The starting design is an antibody Fv modelled against ABC-three component system middle component 2 from Vibrio; the target sequence may cover just one domain of that protein. All structures and binding effects here are computed, not measured.

Target: MEILANFSNEGVFNTELEAGVRAICVLNEIYPKAIDIDIILKSDYMIVYSSDFNGPESIHQHIPNRKFALDVRYQVVKNGLELMKNFDMVEVVPTSNGLAYRATESVSPYLRLMTSPYSKKLIHNASWVSNLINSEEILNW

Starting Fv: VH: EVQLVQSGAEVKKPGSSVKVSCKASGYTFTELGIHWVRQAPGQGLEWIGEIFPKSAWTKYNQKFKDRATLTVDKSTSTAYMELSSLRSEDTAVYYCAREGEYFNPNLFVVWGQGTLVTVSS VL: DIQMTQSPSSVSASVGDRVTITCKASQSVSKNLAWYQQKPGKSPKLLIYKTGNLQSGVPSRFSDSGSGTDFTLTISSLQPEDFATYFCQQAVSSPLTFGGGTKVEIK

Co-folded model of the target and the binder:
């Protein structure tokens, strides 16, 4: 719980933790729907750079990030989901199309503890991304 | 084989309540949502709400929010819809329906046989 | 709420006819639209979901098209078992809403 509330540090662990927290923000908004990692990966990018997709204000300015190859971004999100599973924030749902992920009921109480301006922007952008998931517009990206 | 079997027809007086049951079989009851939809005689379909049995999480059509209550009994794999303060315009066939698997939660893939509720004075 | 307007309300047709039913949403539902068939005294049956995806066991004479707000269901050659009422449904947002239905009757 304390680790999830404290993301100020740089590094591979912090990057994965941040991806995990972004994932549970989106998953919480669509509860009880489960989505696969490919949708979560798209959501992760869109939540951070939302203004590039005609959404609300981006969390970060759009800067080309050449250090994130496609495989690296996927692995960071996957490891973030594994961390969230270990913290009982995510459950894995086996489906006929592979593995999907759903928020647990532990997520909403945890998110209420996240009160920083960054966290509020994150939750706001996650709500916007959830509308794209529900309309299936996210599949076009 | 996935089945949803509903309780029998009911005749009710205005101002009373009705509770319709929907027993599910052939799949893991806790993993997929149950929706409730009604159809007045000769009319279209109207969504009442949904419940996710694992957590009992619910969402209601605002029209019914103050009168409808959706519940589940996980031990019997049964969903319930209770509608209170009945009026004659609540006369309808009430259906339960199971949502689609993965990425198809707002689709009604399996339907119960329907329960006619008649509200008359 | 997304309103679903379906037309016509009824169609008289003969076996072998091509039947087209339209459905209009009050705001975009992208391709997230479903079609159901209902025979008298029976529960509805899912035919097509997410525009273009036939449910298992549904004959290929059923097809649909559209995106955004305007959708059509087509039965390319009407069969005796196709005389029923058809409903569209948006699957995007709560409350989930249906068209008013189109009854396909024997001429």
């Amino acid at each position: 719980m304390e680790i999830l509330a404290n993301f100020s540090n740089e590094g591979v662990f912090n990057t994965e933790l941040e991806a995990g927290v972004r994932a549970i923000c989106v998953l919480n908004e669509i509860y009880p729907k489960a989505i696969d990692i490919d949708i979560i990966l798209k959501s992760d990018y869109m939540i951070v750079y939302s203004s590039d997709f005609n959404g609300p204000e981006s969390i970060h300015q759009h800067i080309p990030n050449r250090k994130f190859a496609l495989d690296v971004r996927y692995q960071v999100v996957k490891n973030g989901l594994e961390l969230m599973k270990n913290f009982d924030m995510v459950e894995v749902v086996p489906t006929s199309n592979g593995l999907a992920y759903r928020a647990t009921e532990s997520v909403s109480p945890y998110l209420r503890l996240m009160t920083s301006p960054y966290s509020k922007k994150l939750i706001h952008n996650a709500s916007w991304v959830s509308n794209l998931i529900n309309s299936e517009e996210i599949l076009n990206w | 084989e996935v089945q949803l079997v509903q309780s029998g027809a009911e005749v009710k007086k205005p101002g009373s309540s009705v509770k319709v049951s929907c027993k599910a079989s052939g799949y893991t009851f806790t993993e997929l949502g149950i929706h409730w939809v009604r159809q007045a005689p000769g009319q279209g379909l109207e969504w009442i709400g949904e419940i996710f049995p694992k957590s009992a999480w619910t969402k209601y059509n605002q029209k019914f929010k103050d009168r409808a209550t959706l519940t589940v009994d996980k031990s019997t794999s049964t969903a319930y819809m209770e509608l209170s303060s009945l009026r004659s315009e609540d006369t309808a066939v009430y259906y339960c329906a199971r949502e689609g698997e993965y990425f198809n939660p707002n689709l009604f893939v399996v339907w119960g046989q329907g329960t006619l509720v008649t509200v008359s004075s | 709420d997304i309103q679903m307007t379906q037309s016509p309300s009824s169609v008289s047709a003969s076996v072998g006819d091509r039947v087209t039913i339209t459905c209009k949403a009050s705001q975009s539902v992208s391709k997230n639209l479903a079609w159901y068939q209902q025979k008298p005294g029976k529960s509805p049956k899912l035919l097509i979901y997410k525009t273009g995806n036939l449910q298992s066991g549904v004959p290929s004479r059923f097809s649909d098209s559209g995106s955004g707000t305007d959708f059509t269901l087509t039965i390319s050659s009407l069969q005796p078992e196709d005389f029923a009422t058809y409903f569209c449904q948006q699957a995007v947002s709560s409350p989930l809403t249906f068209g008013g239905g189109t009854k396909v009757e024997i001429k």

HC and LC mark the binder's heavy and light chains, numbered sequentially along each chain instead of by an antibody scheme.

The heavy chain makes most of the contacts. In CDR-H2, HC Phe52 and HC Trp57 rest against target Tyr31 and Pro32, HC Ser55 hydrogen-bonds to target Tyr31 and Glu105, and HC Lys54 forms a salt bridge with target Glu91. Nearby, HC Glu31 of CDR-H1 pairs with target Arg102. CDR-H3 brings HC Tyr102, HC Phe103 and HC Pro105 to the target surface around Lys33, Ile35 and Asp36, while LC Lys50 and LC Val92 reach target Glu136 and Ser135, respectively.

## Variant 1: HC p.Lys54Asn

With HC p.Lys54Asn, predicted binding drops sharply. The lysine pairs with Glu91 on a target strand, although it also lies near the positive charge of target Arg102. The asparagine variant cannot be placed reliably on the target, so its contacts are unknown. A reasonable inference is that the salt bridge is worth much more than the nearby repulsion costs. The starting design remains the baseline.

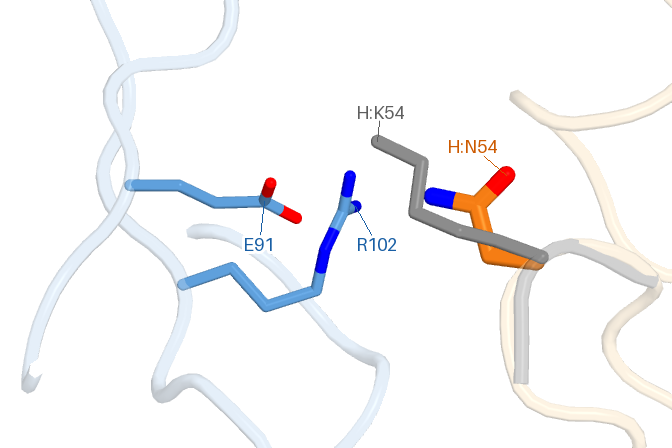
HC p.Lys54Asn is overlaid on the earlier design's pose, with the old side chain in gray, the new one in orange, and target Glu91 and Arg102 in blue. Each close-up shows one of several predicted models, with close polar atoms joined by dashes; the discussion ignores those that don't recur across predictions.

## Variant 2: HC p.Phe103Arg

Introduced into CDR-H3, HC p.Phe103Arg is a predicted improvement. Phenylalanine sits against target Ile35, Ile39, Glu136 and Leu139, whereas arginine only grazes the last three. Packing therefore does not explain the gain. A positive charge may suit the neighborhood of target Asp36 and Glu136, though no salt bridge appears in this model. The replacement joins the baseline.

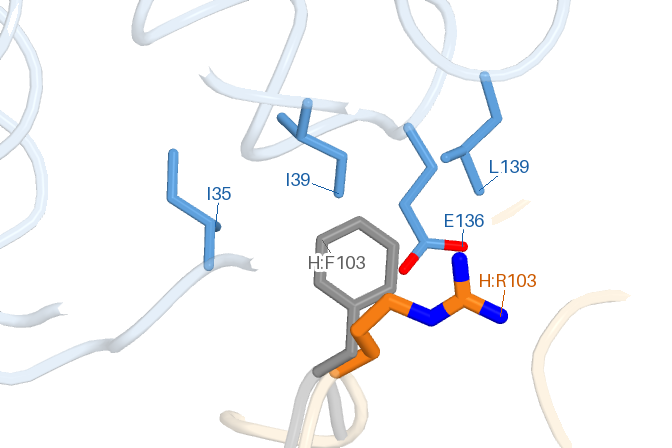
HC p.Phe103Arg is shown with target Ile35, Ile39, Glu136 and Leu139.

## Variant 3: HC p.Arg103Met

The calculation places HC p.Arg103Met below the baseline. Methionine settles against target Ile39, which arginine only brushes, but neighboring HC Tyr102 loses its contact with target Ile35. That loss, the missing charge, or both may outweigh the new hydrophobic contact. Arginine stays.

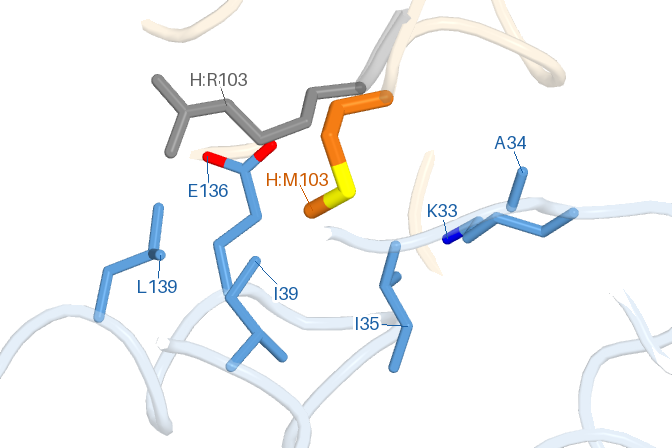
HC p.Arg103Met is shown among target residues including Ile35, Ile39, Glu136 and Leu139.

## Variant 4: HC p.Pro105Leu

The binder bearing HC p.Pro105Leu is predicted to perform much like the baseline. Proline and leucine both lean on Lys33 in a target loop, so one aliphatic contact seems to stand in for another. HC Arg103 also picks up a salt bridge with target Asp36, with no clear net benefit. The replacement is not kept.

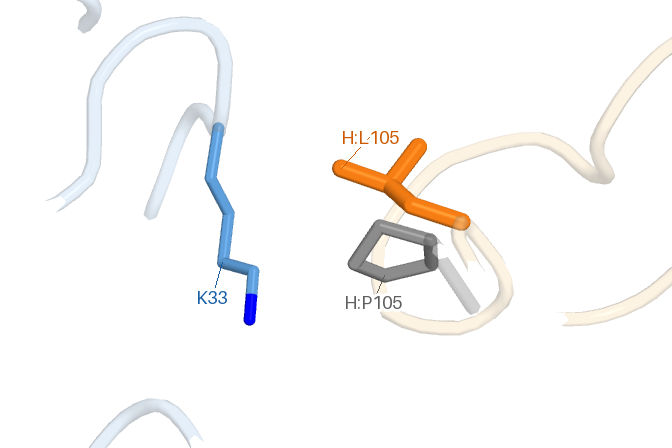
HC p.Pro105Leu is shown beside target Lys33.

## Variant 5: HC p.Arg103Tyr

Taken on its own, HC p.Arg103Tyr appears to disfavor binding in the model. Of arginine's light contacts with target Ile39, Glu136 and Leu139, tyrosine retains only the one with Glu136. It seems to give up the charge without gaining any packing in return, and the baseline is unchanged.

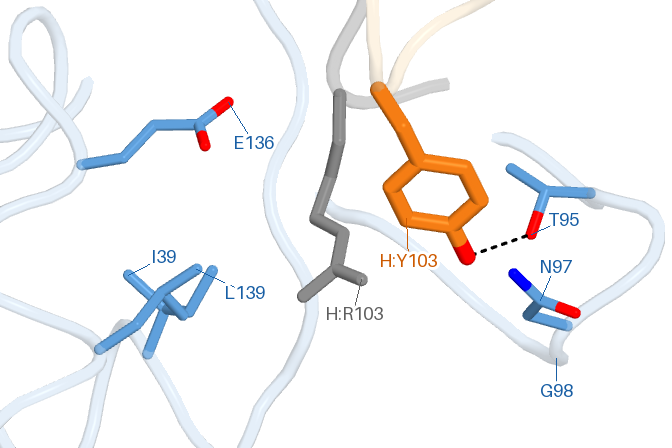
HC p.Arg103Tyr is drawn with target residues including Ile39, Glu136 and Leu139.

## Variant 6: HC p.Pro105Phe

Given HC p.Pro105Phe, computed binding rises. Phenylalanine lies against target Lys33, just as proline and leucine do, so the contact partner alone does not explain the difference. One possibility is that a flat aromatic face covers the long lysine side chain better, or interacts with its charge. This replacement is carried forward alongside HC Arg103.

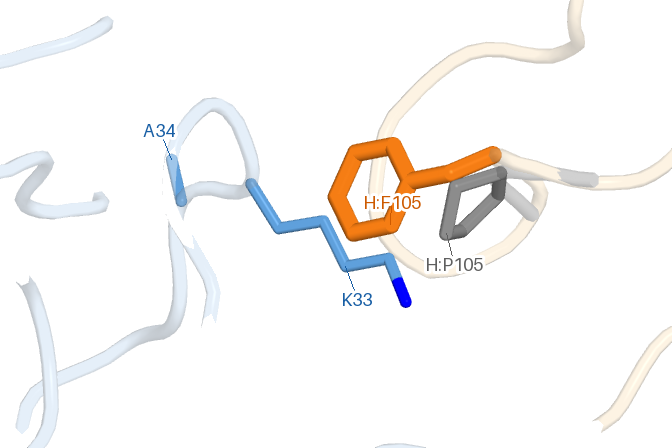
HC p.Pro105Phe is shown with target Lys33 and Ala34.

## Variant 7: HC p.Lys54Asn

Introduced into the updated baseline, HC p.Lys54Asn is a large predicted setback. Asparagine makes no stable contact with the target, so the bridge to target Glu91 is gone. The bridge between HC Glu31 and target Arg102 disappears too, suggesting that the lysine helps hold both charge pairs in register. The changes in CDR-H3 do not compensate, and lysine is retained.

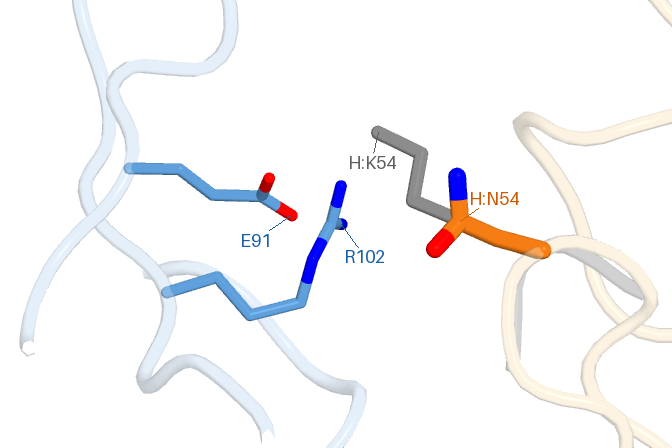
HC p.Lys54Asn is shown with target Glu91 and Arg102.

## Variant 8: HC p.Ser55Asp

Modelling puts HC p.Ser55Asp behind the baseline. Both side chains hydrogen-bond to target Tyr31 and touch target Glu105, but aspartate brings a negative charge close to that glutamate. With the other contacts preserved, repulsion is the likely cost. Serine stays.

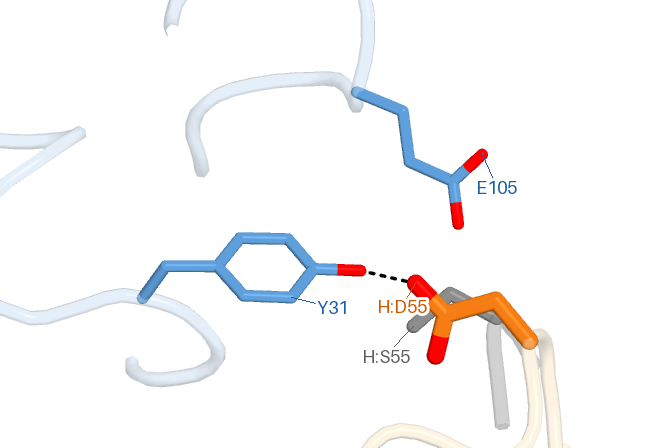
HC p.Ser55Asp is drawn beside target Tyr31 and Glu105.

## Variant 9: HC p.Gly100Asp

The binder carrying HC p.Gly100Asp is predicted to underperform the baseline. Neither residue at this CDR-H3 position has a lasting target contact, and HC Arg103 even gains a bridge to target Asp36, so the contacts do not account for the result. The loop may need glycine's small size or backbone freedom. Glycine is kept.

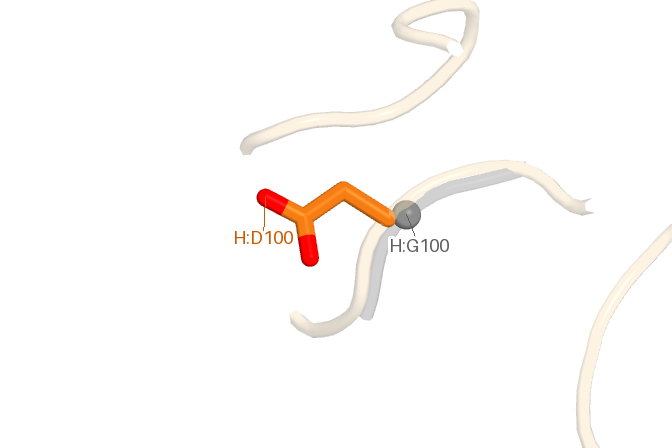
HC p.Gly100Asp is shown with no target residue close enough to draw.

## Variant 10: LC p.Lys50Tyr

By itself, LC p.Lys50Tyr looks unfavorable for computed binding. This CDR-L2 lysine both touches target Glu136 and forms a salt bridge with it. Tyrosine keeps the packing and hydrogen-bonds to the glutamate's backbone, but cannot match its charge. HC Tyr102 also loses a hydrogen bond to the backbone of target Asp36. The new bond apparently does not cover these losses, and lysine remains.

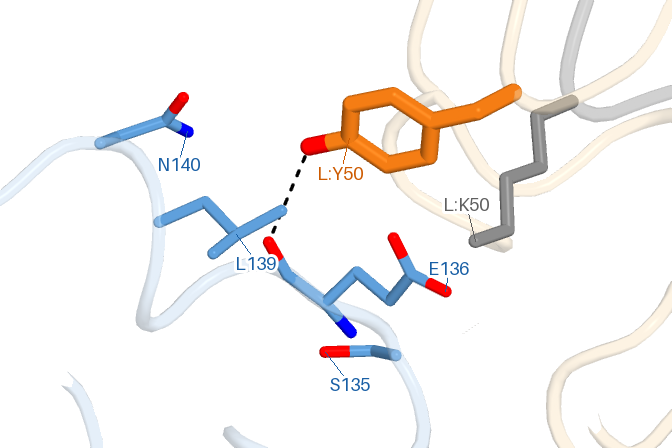
LC p.Lys50Tyr is shown with target Ser135, Glu136, Leu139 and Asn140.

## Variant 11: HC p.Phe52Met

With HC p.Phe52Met, predicted binding falls steeply. In the baseline, the ring rests against target Pro32 and Arg102, linking a loop to a strand. The methionine variant yields no trustworthy binding arrangement to inspect. Aromatic rings often stack well on proline and arginine, and a flexible chain probably cannot provide the same platform. Phenylalanine stays.

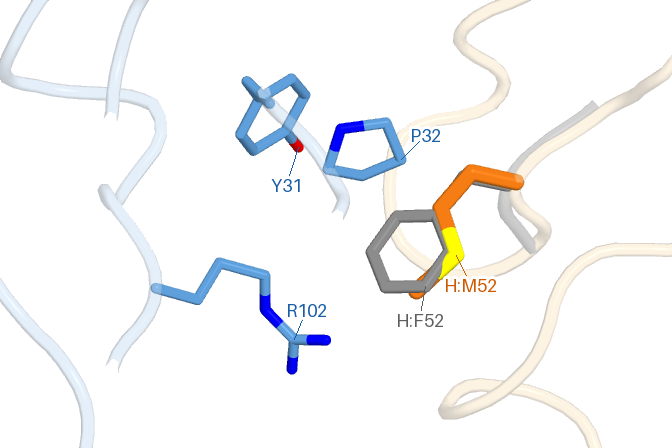
HC p.Phe52Met is drawn with target Tyr31, Pro32 and Arg102.

## Variant 12: LC p.Asn32Gln

Placed in CDR-L1, LC p.Asn32Gln is an improvement for modelled binding. Asparagine hydrogen-bonds to the backbone of target Asn134. Glutamine bonds to the backbone of target Ser135 instead and also nestles against Ser135 and Glu136. The extra methylene seems to add useful reach and contact while preserving the amide chemistry. This variant becomes the baseline.

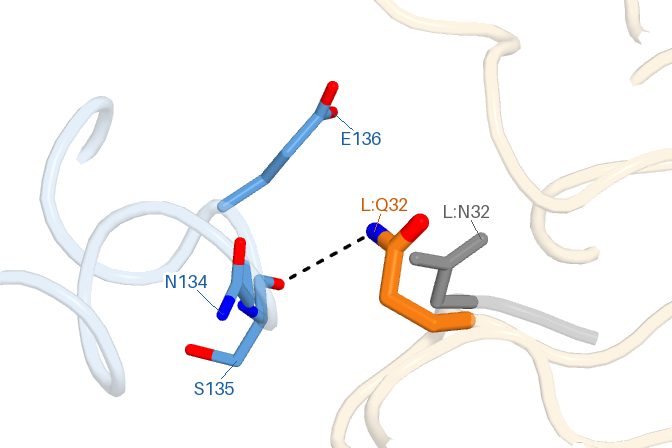
LC p.Asn32Gln is shown with target Asn134, Ser135 and Glu136.

## Variant 13: LC p.Val92Ile

The prediction places LC p.Val92Ile about level with the baseline. Either residue in this CDR-L3 position contacts target Asn134 and Ser135. LC Ser30 gains a contact with target Ser135 while LC Gln32 loses its contact with target Glu136, and these shifts may cancel. Valine is retained.

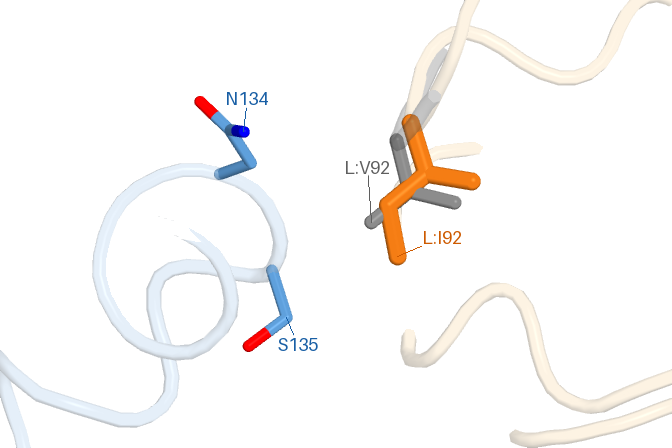
LC p.Val92Ile is drawn beside target Asn134 and Ser135.

## Variant 14: HC p.Tyr102Asn

The binder with HC p.Tyr102Asn is expected to do worse than the baseline. Tyrosine fits against target Ile35, Asp36, Thr95 and Ala100, hydrogen-bonding to both the side chain and the backbone of Asp36. Asparagine trades all this for a hydrogen bond to target Ser96. Elsewhere, HC Arg103 gains contact with target Ile39, and HC Glu31 ends up near the like charge of target Glu91. Losing the ring's packing and polar bonds is the likeliest cause, and tyrosine stays.

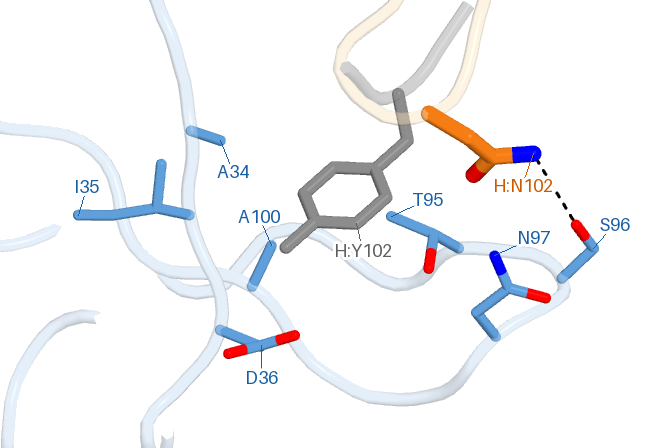
HC p.Tyr102Asn is shown with target residues including Ile35, Asp36, Thr95, Ser96 and Ala100.

## Variant 15: HC p.Arg103Tyr

As the only change to the current baseline, HC p.Arg103Tyr appears to weaken predicted binding. In this background, arginine forms a salt bridge with target Glu136. Tyrosine instead packs against target Ile35, Ile133, Glu136 and Leu139, while HC Tyr102 gains contact with target Asn97 and HC Phe105 with target Ala34. Tyrosine thus trails arginine whether it packs sparsely, as in variant 5, or extensively, which points to charge as the useful property. Arginine is kept.

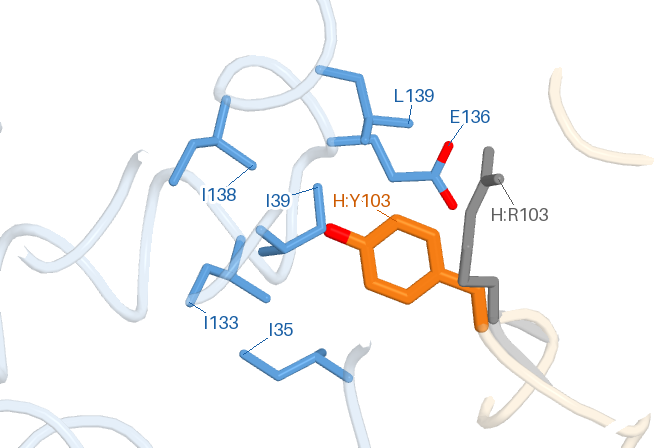
HC p.Arg103Tyr is shown with target residues including Ile35, Ile133, Glu136 and Leu139.

## The resulting design

The best design is variant 12, which carries HC p.Phe103Arg/p.Pro105Phe and LC p.Asn32Gln. It is predicted to bind far better than the starting Fv, and its interface is modelled with confidence.

Final Fv: VH: EVQLVQSGAEVKKPGSSVKVSCKASGYTFTELGIHWVRQAPGQGLEWIGEIFPKSAWTKYNQKFKDRATLTVDKSTSTAYMELSSLRSEDTAVYYCAREGEYRNFNLFVVWGQGTLVTVSS VL: DIQMTQSPSSVSASVGDRVTITCKASQSVSKQLAWYQQKPGKSPKLLIYKTGNLQSGVPSRFSDSGSGTDFTLTISSLQPEDFATYFCQQAVSSPLTFGGGTKVEIK

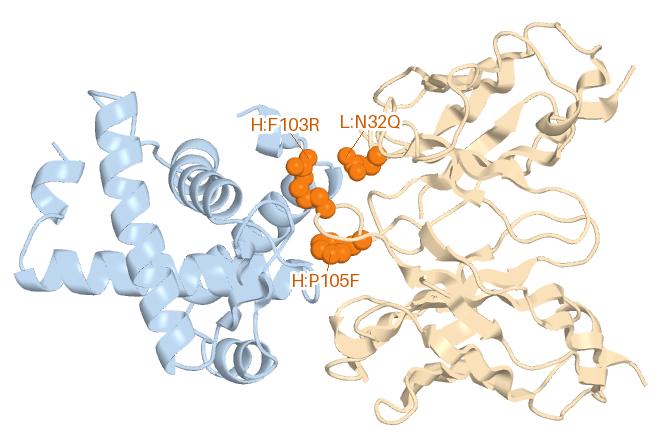
The whole final complex is shown with the target in pale blue, the binder in pale orange, and the side chains that differ from the start as orange spheres.

## What this target wants

The predictions favor an aromatic ring at HC 52 against target Pro32 and Arg102, and a lysine at HC 54 facing target Glu91; the replacements at these positions cause the largest computed losses. In CDR-H3, they favor tyrosine at HC 102 for packing and hydrogen bonding around target Asp36, and phenylalanine at HC 105 against target Lys33. Around target Ser135 and Glu136, they favor positive charges at HC 103 and LC 50, with the longer amide of glutamine at LC 32. Valine and isoleucine serve about equally at LC 92.

The same predictions argue against aspartate at HC 55 beside target Glu105, aspartate in place of HC Gly100, and exchanging the positive residues at HC 54, HC 103 or LC 50 for neutral ones, even where the substitute packs more extensively.